Biochemist: The target is a DUF4265 domain-containing protein: MDKIMLRLTVVDDYPPVASEGVWAEQQPDGLYRIANLPFYSQDVCYDDEVAVQVEADGLKWFRQVGRSSGNSTLRVVFFKAGRVRIPEVLERINALGCRWEGMSQAFFAVNVPASVPLDSVLEYLQACVDQDWLDYESGLLRQ

The starting nanobody, numbered sequentially along its chain, is: DVQLVESGGGLVQPGGSLRLSCAASESTIKDDYMAWYRQGPGEQRELVAVIFDDGDIWYADSVKGRFTISRDNAKNMVYLLMSNLRPEDTAVYYCNRLSYGPWGQGTQVTVSS

Co-folded model of the target and the binder:
Amino acid sequence: MDKIMLRLTVVDDYPPVASEGVWAEQQPDGLYRIANLPFYSQDVCYDDEVAVQVEADGLKWFRQVGRSSGNSTLRVVFFKAGRVRIPEVLERINALGCRWEGMSQAFFAVNVPASVPLDSVLEYLQACVDQDWLDYESGLLRQ
Amino acid sequence: DVQLVESGGGLVQPGGSLRLSCAASESTIKDDYMAWYRQGPGEQRELVAVIFDDGDIWYADSVKGRFTISRDNAKNMVYLLMSNLRPEDTAVYYCNRLSYGPWGQGTQVTVSS
């Protein structure tokens, strides 16, 4: 596993970092397959195979997607009112066929595979928004 | 970064009990939502139990009534008391913050006759 750096465009202090790291596995043809969920990136999803370049800082930086996974990313933030619902929502996200990874106690990235209808996931998340449990935003969408 | 070490796993007969421990170091966990996860052979890691910073608790339906999560903030520890164990509880058990942090190596629980 190699660490790949992703540049982030920061506007009005969001995201709160200018870069994030992801783990990737080098493939026989030299591309790197992304092995965990990017939290902030609008350029890369889990399971994408990407080209990288080592820069002067000695780090591997993302350059472009070579083979798309077809996956999409959503970001979910829970409000205080939704705190006790976090496990239930995360289990339902899994049941819909999605993976999740947490950035903080209330902030989660969700990978929506190409095989899972994005609208089904958004319908569920909107129901949670209507209950005032959470809000969500899009990362990179491919559906 | 928090470092987490799981222990207390082992081989037990169906109906038996085990107490798992999670020792945290390098960072205090008293304000964190702490969780136990498990991963069976060829399966994805699944959430088993959560203990919130104020002591509220959530359990997965598959373990409700049989497992008890607790914490000792003074010792920077989280525990999972597993009772009435079944073969389907066989897995590697992991402790972590609910949302993030490095994974430990886990502790193997095997329920077999």

Structural biologist: All structures and binding effects here are computed predictions, not measurements.

Biochemist: What does Y33I do? In the binder's CDR1, Y33 contacts target R83 and Q105, with a backbone hydrogen bond to Q105.

Structural biologist: It ranks higher and becomes the running best. I33 keeps that bond and still rests against Q105, so the aromatic ring appears unnecessary.

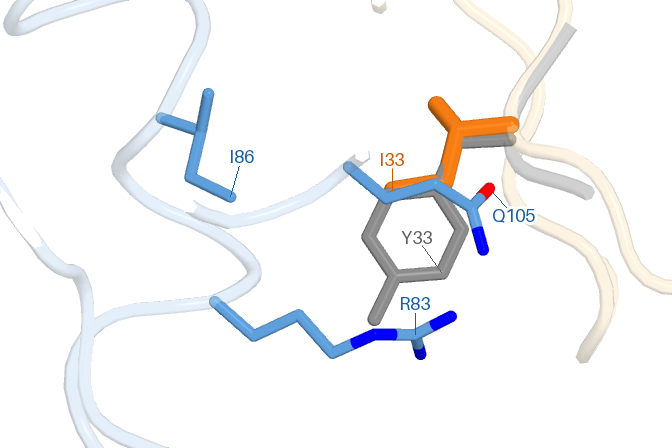
Y33I beside target R83, I86 and Q105, with the old side chain gray, the new orange and the target blue. Each close-up shows one of several predicted models, with close polar atoms joined by dashes; the text counts only contacts that most of the models share.

Biochemist: And D32L+I57T+S99D? Binder D32 grazes target Q105, I57 in CDR2 has no lasting contact, and S99 in CDR3 meets target S104.

Structural biologist: The calculation disfavors it. D99 reaches target G102 as well as S104, and binder Y100 gains target E101, but binder D31 loses a backbone hydrogen bond to Q105. That loss may contribute.

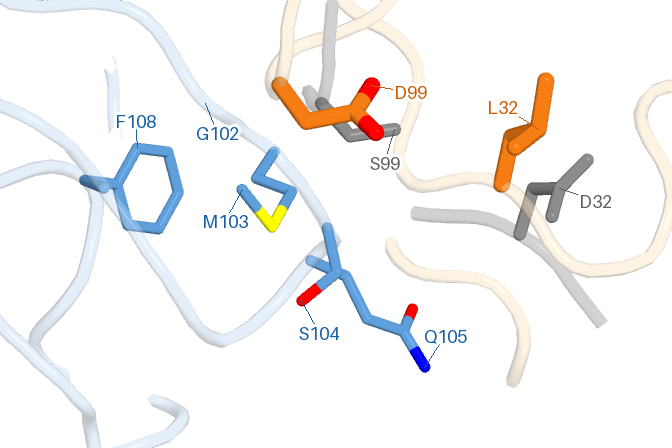
S99D and D32L with target G102 through Q105 and F108.

Biochemist: What about S99D alone, changing the serine against target S104?

Structural biologist: It is predicted to bind worse, although D99 adds target G102 and Q105. Partly burying a carboxylate without a hydrogen-bond partner may cost more than the packing returns.

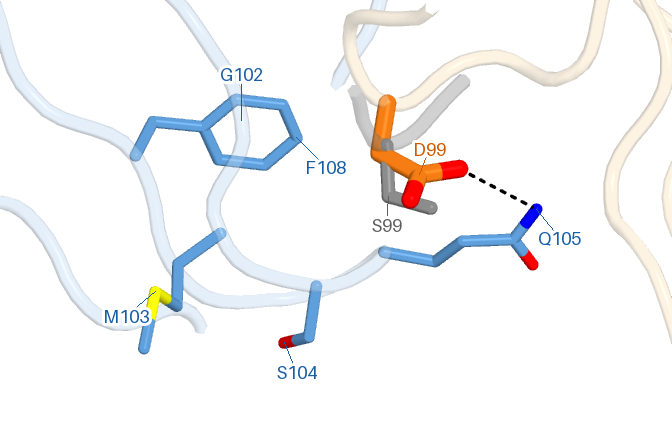
S99D with target G102 through Q105 and F108.

Biochemist: How does F52Y fare? This CDR2 ring lies against R83, V84 and P87 in the target's helical patch.

Structural biologist: It ranks lower. Y52 hydrogen-bonds to the R83 backbone but leaves P87, suggesting that accommodating the hydroxyl sacrifices useful nonpolar packing.

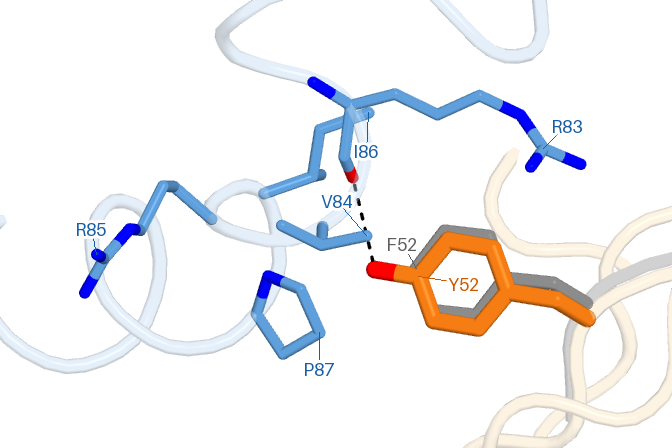
F52Y beside target R83 through P87.

Biochemist: Take D53S+L98H+Y100M. Binder D53 forms a salt bridge with target R83; in CDR3, L98 contacts target I86, L90 and F108, while Y100 bonds backbone to backbone with target G102.

Structural biologist: This is predicted to be severely damaging, and no reliable binding arrangement emerges. Removing a charge pair and making a hydrophobic contact polar are both plausible causes, but cannot be separated.

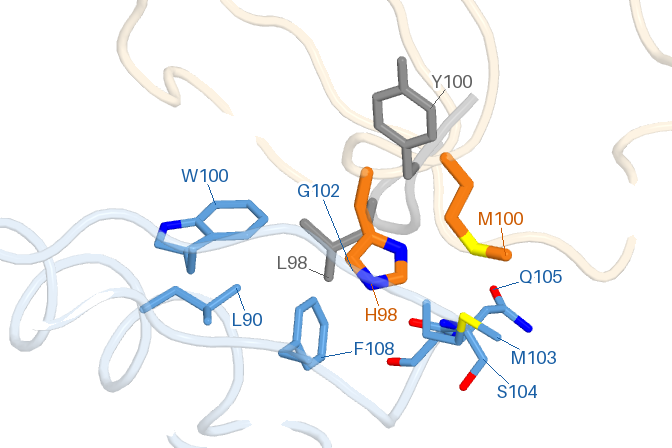
L98H and Y100M overlaid on the earlier pose, near target L90, G102 and F108.

Biochemist: What of I33A+F52Y+D53R? The old residues engage target Q105, the helical patch and R83, respectively.

Structural biologist: It ranks far lower, and the binder cannot be placed with confidence. Binder R53 could repel target R83, and alanine offers less packing, on top of the already disfavored F52Y.

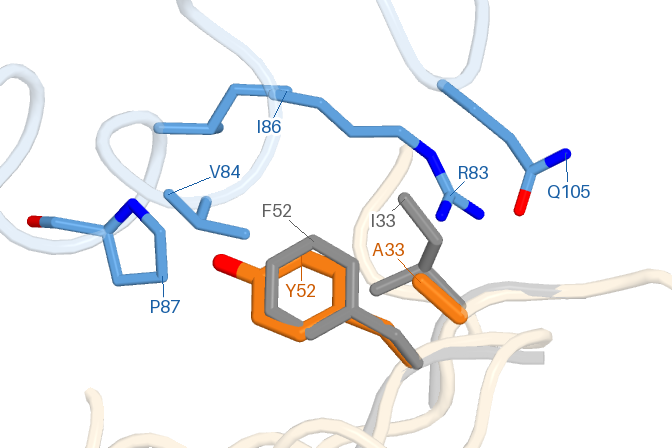
F52Y and I33A overlaid on the earlier pose, near target R83, P87 and Q105.

Biochemist: And T28S+D32L+S99D? T28 in CDR1 has no stable contact, D32 brushes target Q105, and S99 touches target S104.

Structural biologist: The combination is predicted to be tolerated, ranking about level, so the running best stays. S28 and L32 add no contacts, while D99 meets target G102, S104 and Q105 and hydrogen-bonds to the Q105 backbone. That bond may offset the cost of burying aspartate.

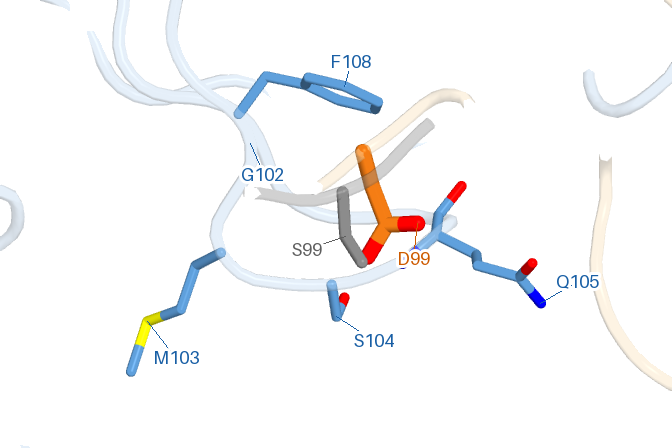
S99D near target G102, S104 and Q105.

Biochemist: What happens with W58Y in CDR2, where tryptophan covers target P87 and E91?

Structural biologist: It is predicted to bind far worse. Y58 retains both contacts, adds target E88 and hydrogen-bonds to E91, so the contacts don't explain the drop. Perhaps the broader indole covers the helix better.

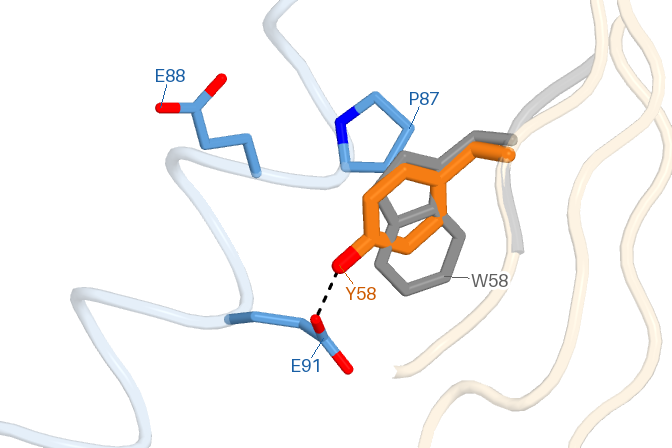
W58Y beside target P87, E88 and E91.

Biochemist: How about F52Y+D54H? Binder F52 sits on target R83, V84 and P87, and D54 pairs with the charge of R83.

Structural biologist: This variant ranks lower. Y52 again bonds to the R83 backbone but loses V84 and P87, and H54 scarcely reaches R83. The missing salt bridge may matter, though F52Y is disfavored by itself.

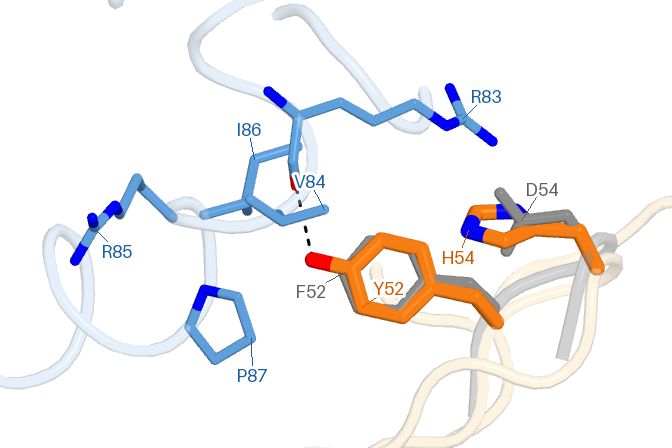
F52Y and D54H beside target R83 through P87.

Biochemist: And K30S+S99D? K30 in CDR1 makes no steady contact, while S99 lies against target S104.

Structural biologist: The calculation disfavors the pair. S30 stays uninvolved, and D99 contacts target G102, S104 and Q105 without a hydrogen bond, consistent with the penalty for S99D alone.

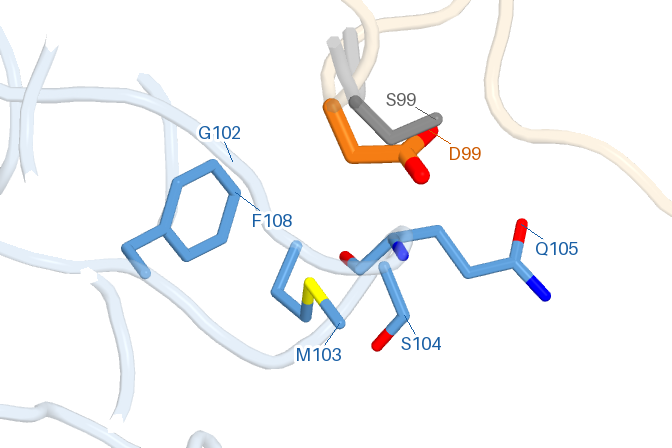
S99D alongside target G102, S104 and Q105.

Biochemist: What does Y100N do, given the backbone hydrogen bond from binder Y100 to target G102?

Structural biologist: It ranks about the same and is not carried forward. N100 only skims target E101 and G102, so both the ring and that bond seem dispensable.

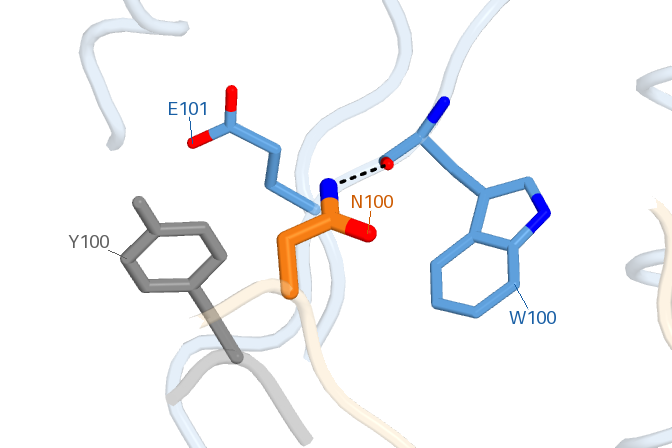
Y100N near target W100 and E101, with the old binder overlaid on the new pose.

Biochemist: And D32Y, where the binder's aspartate only brushes target Q105?

Structural biologist: It is strongly disfavored, with no dependable model of the complex. So slight a contact doesn't explain this. Leucine appears here in a tolerated variant, so the bulky ring may be more troublesome than the lost charge.

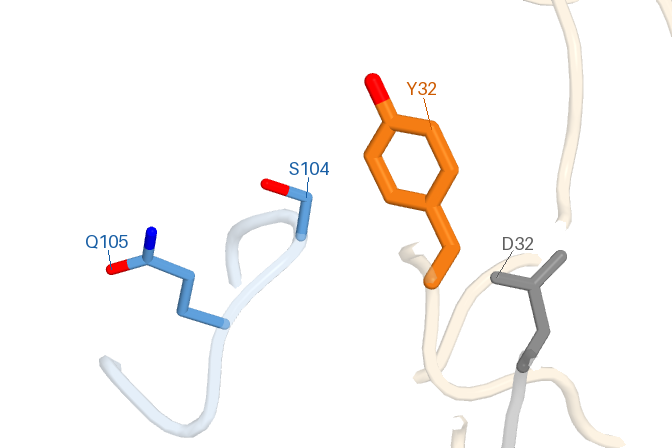
D32Y near target S104 and Q105.

Biochemist: What about I57T+S99D+Y100G? Binder I57 has no lasting contact, S99 meets target S104, and Y100 bonds to the target's G102 backbone.

Structural biologist: The calculation favors it, making it the running best. T57 and G100 make no steady contacts, while D99 lies against target G102, S104 and Q105 and hydrogen-bonds to Q105. Flexible glycine may help the aspartate find its partner, but no substitution can take sole credit.

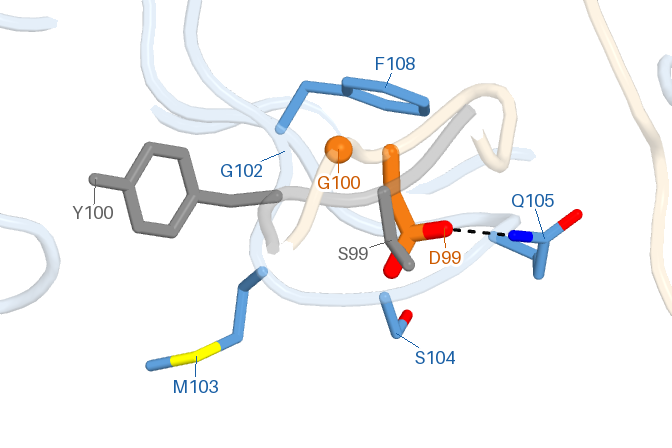
S99D and Y100G with target G102 through Q105 and F108.

Biochemist: From there, how does D32L+D56L fare? Binder D32 grazes target Q105, and D56 in CDR2 grazes target V84.

Structural biologist: It is predicted to bind better, and both substitutions are kept. L56 packs against V84, L32 remains marginal, and binder D99 gains target F108. Leucine plausibly suits the nonpolar valine better than aspartate does, though its effect isn't isolated.

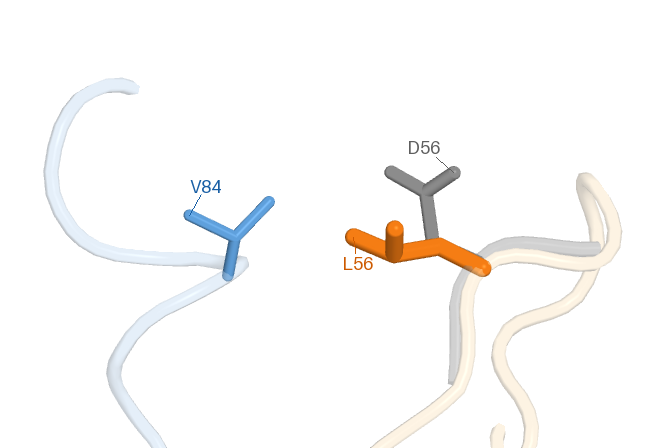
D56L beside target V84.

Biochemist: And I33N+D99F? Binder I33 now touches target R83 and Q105, D99 touches target G102, S104, Q105 and F108, and both hydrogen-bond to Q105.

Structural biologist: It ranks far lower and yields no trustworthy pose. Phenylalanine cannot supply a side-chain hydrogen bond and may crowd the site, while asparagine may weaken nonpolar packing.

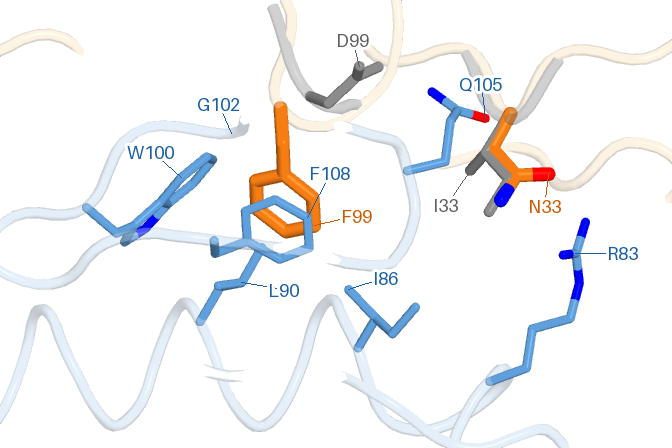
D99F and I33N overlaid on the earlier pose, near target R83, G102, Q105 and F108.

Biochemist: Which design ranks highest overall?

Structural biologist: The one carrying D32L+Y33I+D56L+I57T+S99D+Y100G, which ranks far above the start and has a confidently predicted interface: DVQLVESGGGLVQPGGSLRLSCAASESTIKDLIMAWYRQGPGEQRELVAVIFDDGLTWYADSVKGRFTISRDNAKNMVYLLMSNLRPEDTAVYYCNRLDGGPWGQGTQVTVSS

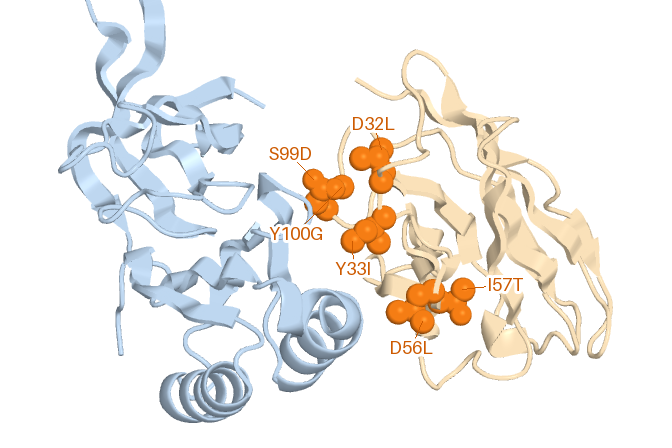
The final complex, with the target pale blue, the binder pale orange and side chains that differ from the start as orange spheres.

Biochemist: So what does this target want from a binder?

Structural biologist: The predictions favor nonpolar cover for its helical patch: binder F52 and W58, with L47 and V50, around target P87; L56 on target V84; and L98 against target I86 and L90. Acidic binder D53 pairs with target R83, and aliphatic I33 sits against target Q105. Aspartate at binder position 99 is favored only in combination, with T57 and G100 present and a hydrogen bond to Q105.

The calculations disfavor tyrosine at binder positions 32, 52 and 58, as well as the combinations that replace D53 or I33. An added hydrogen bond does not by itself make a design rank higher, particularly where it comes at the expense of nonpolar packing.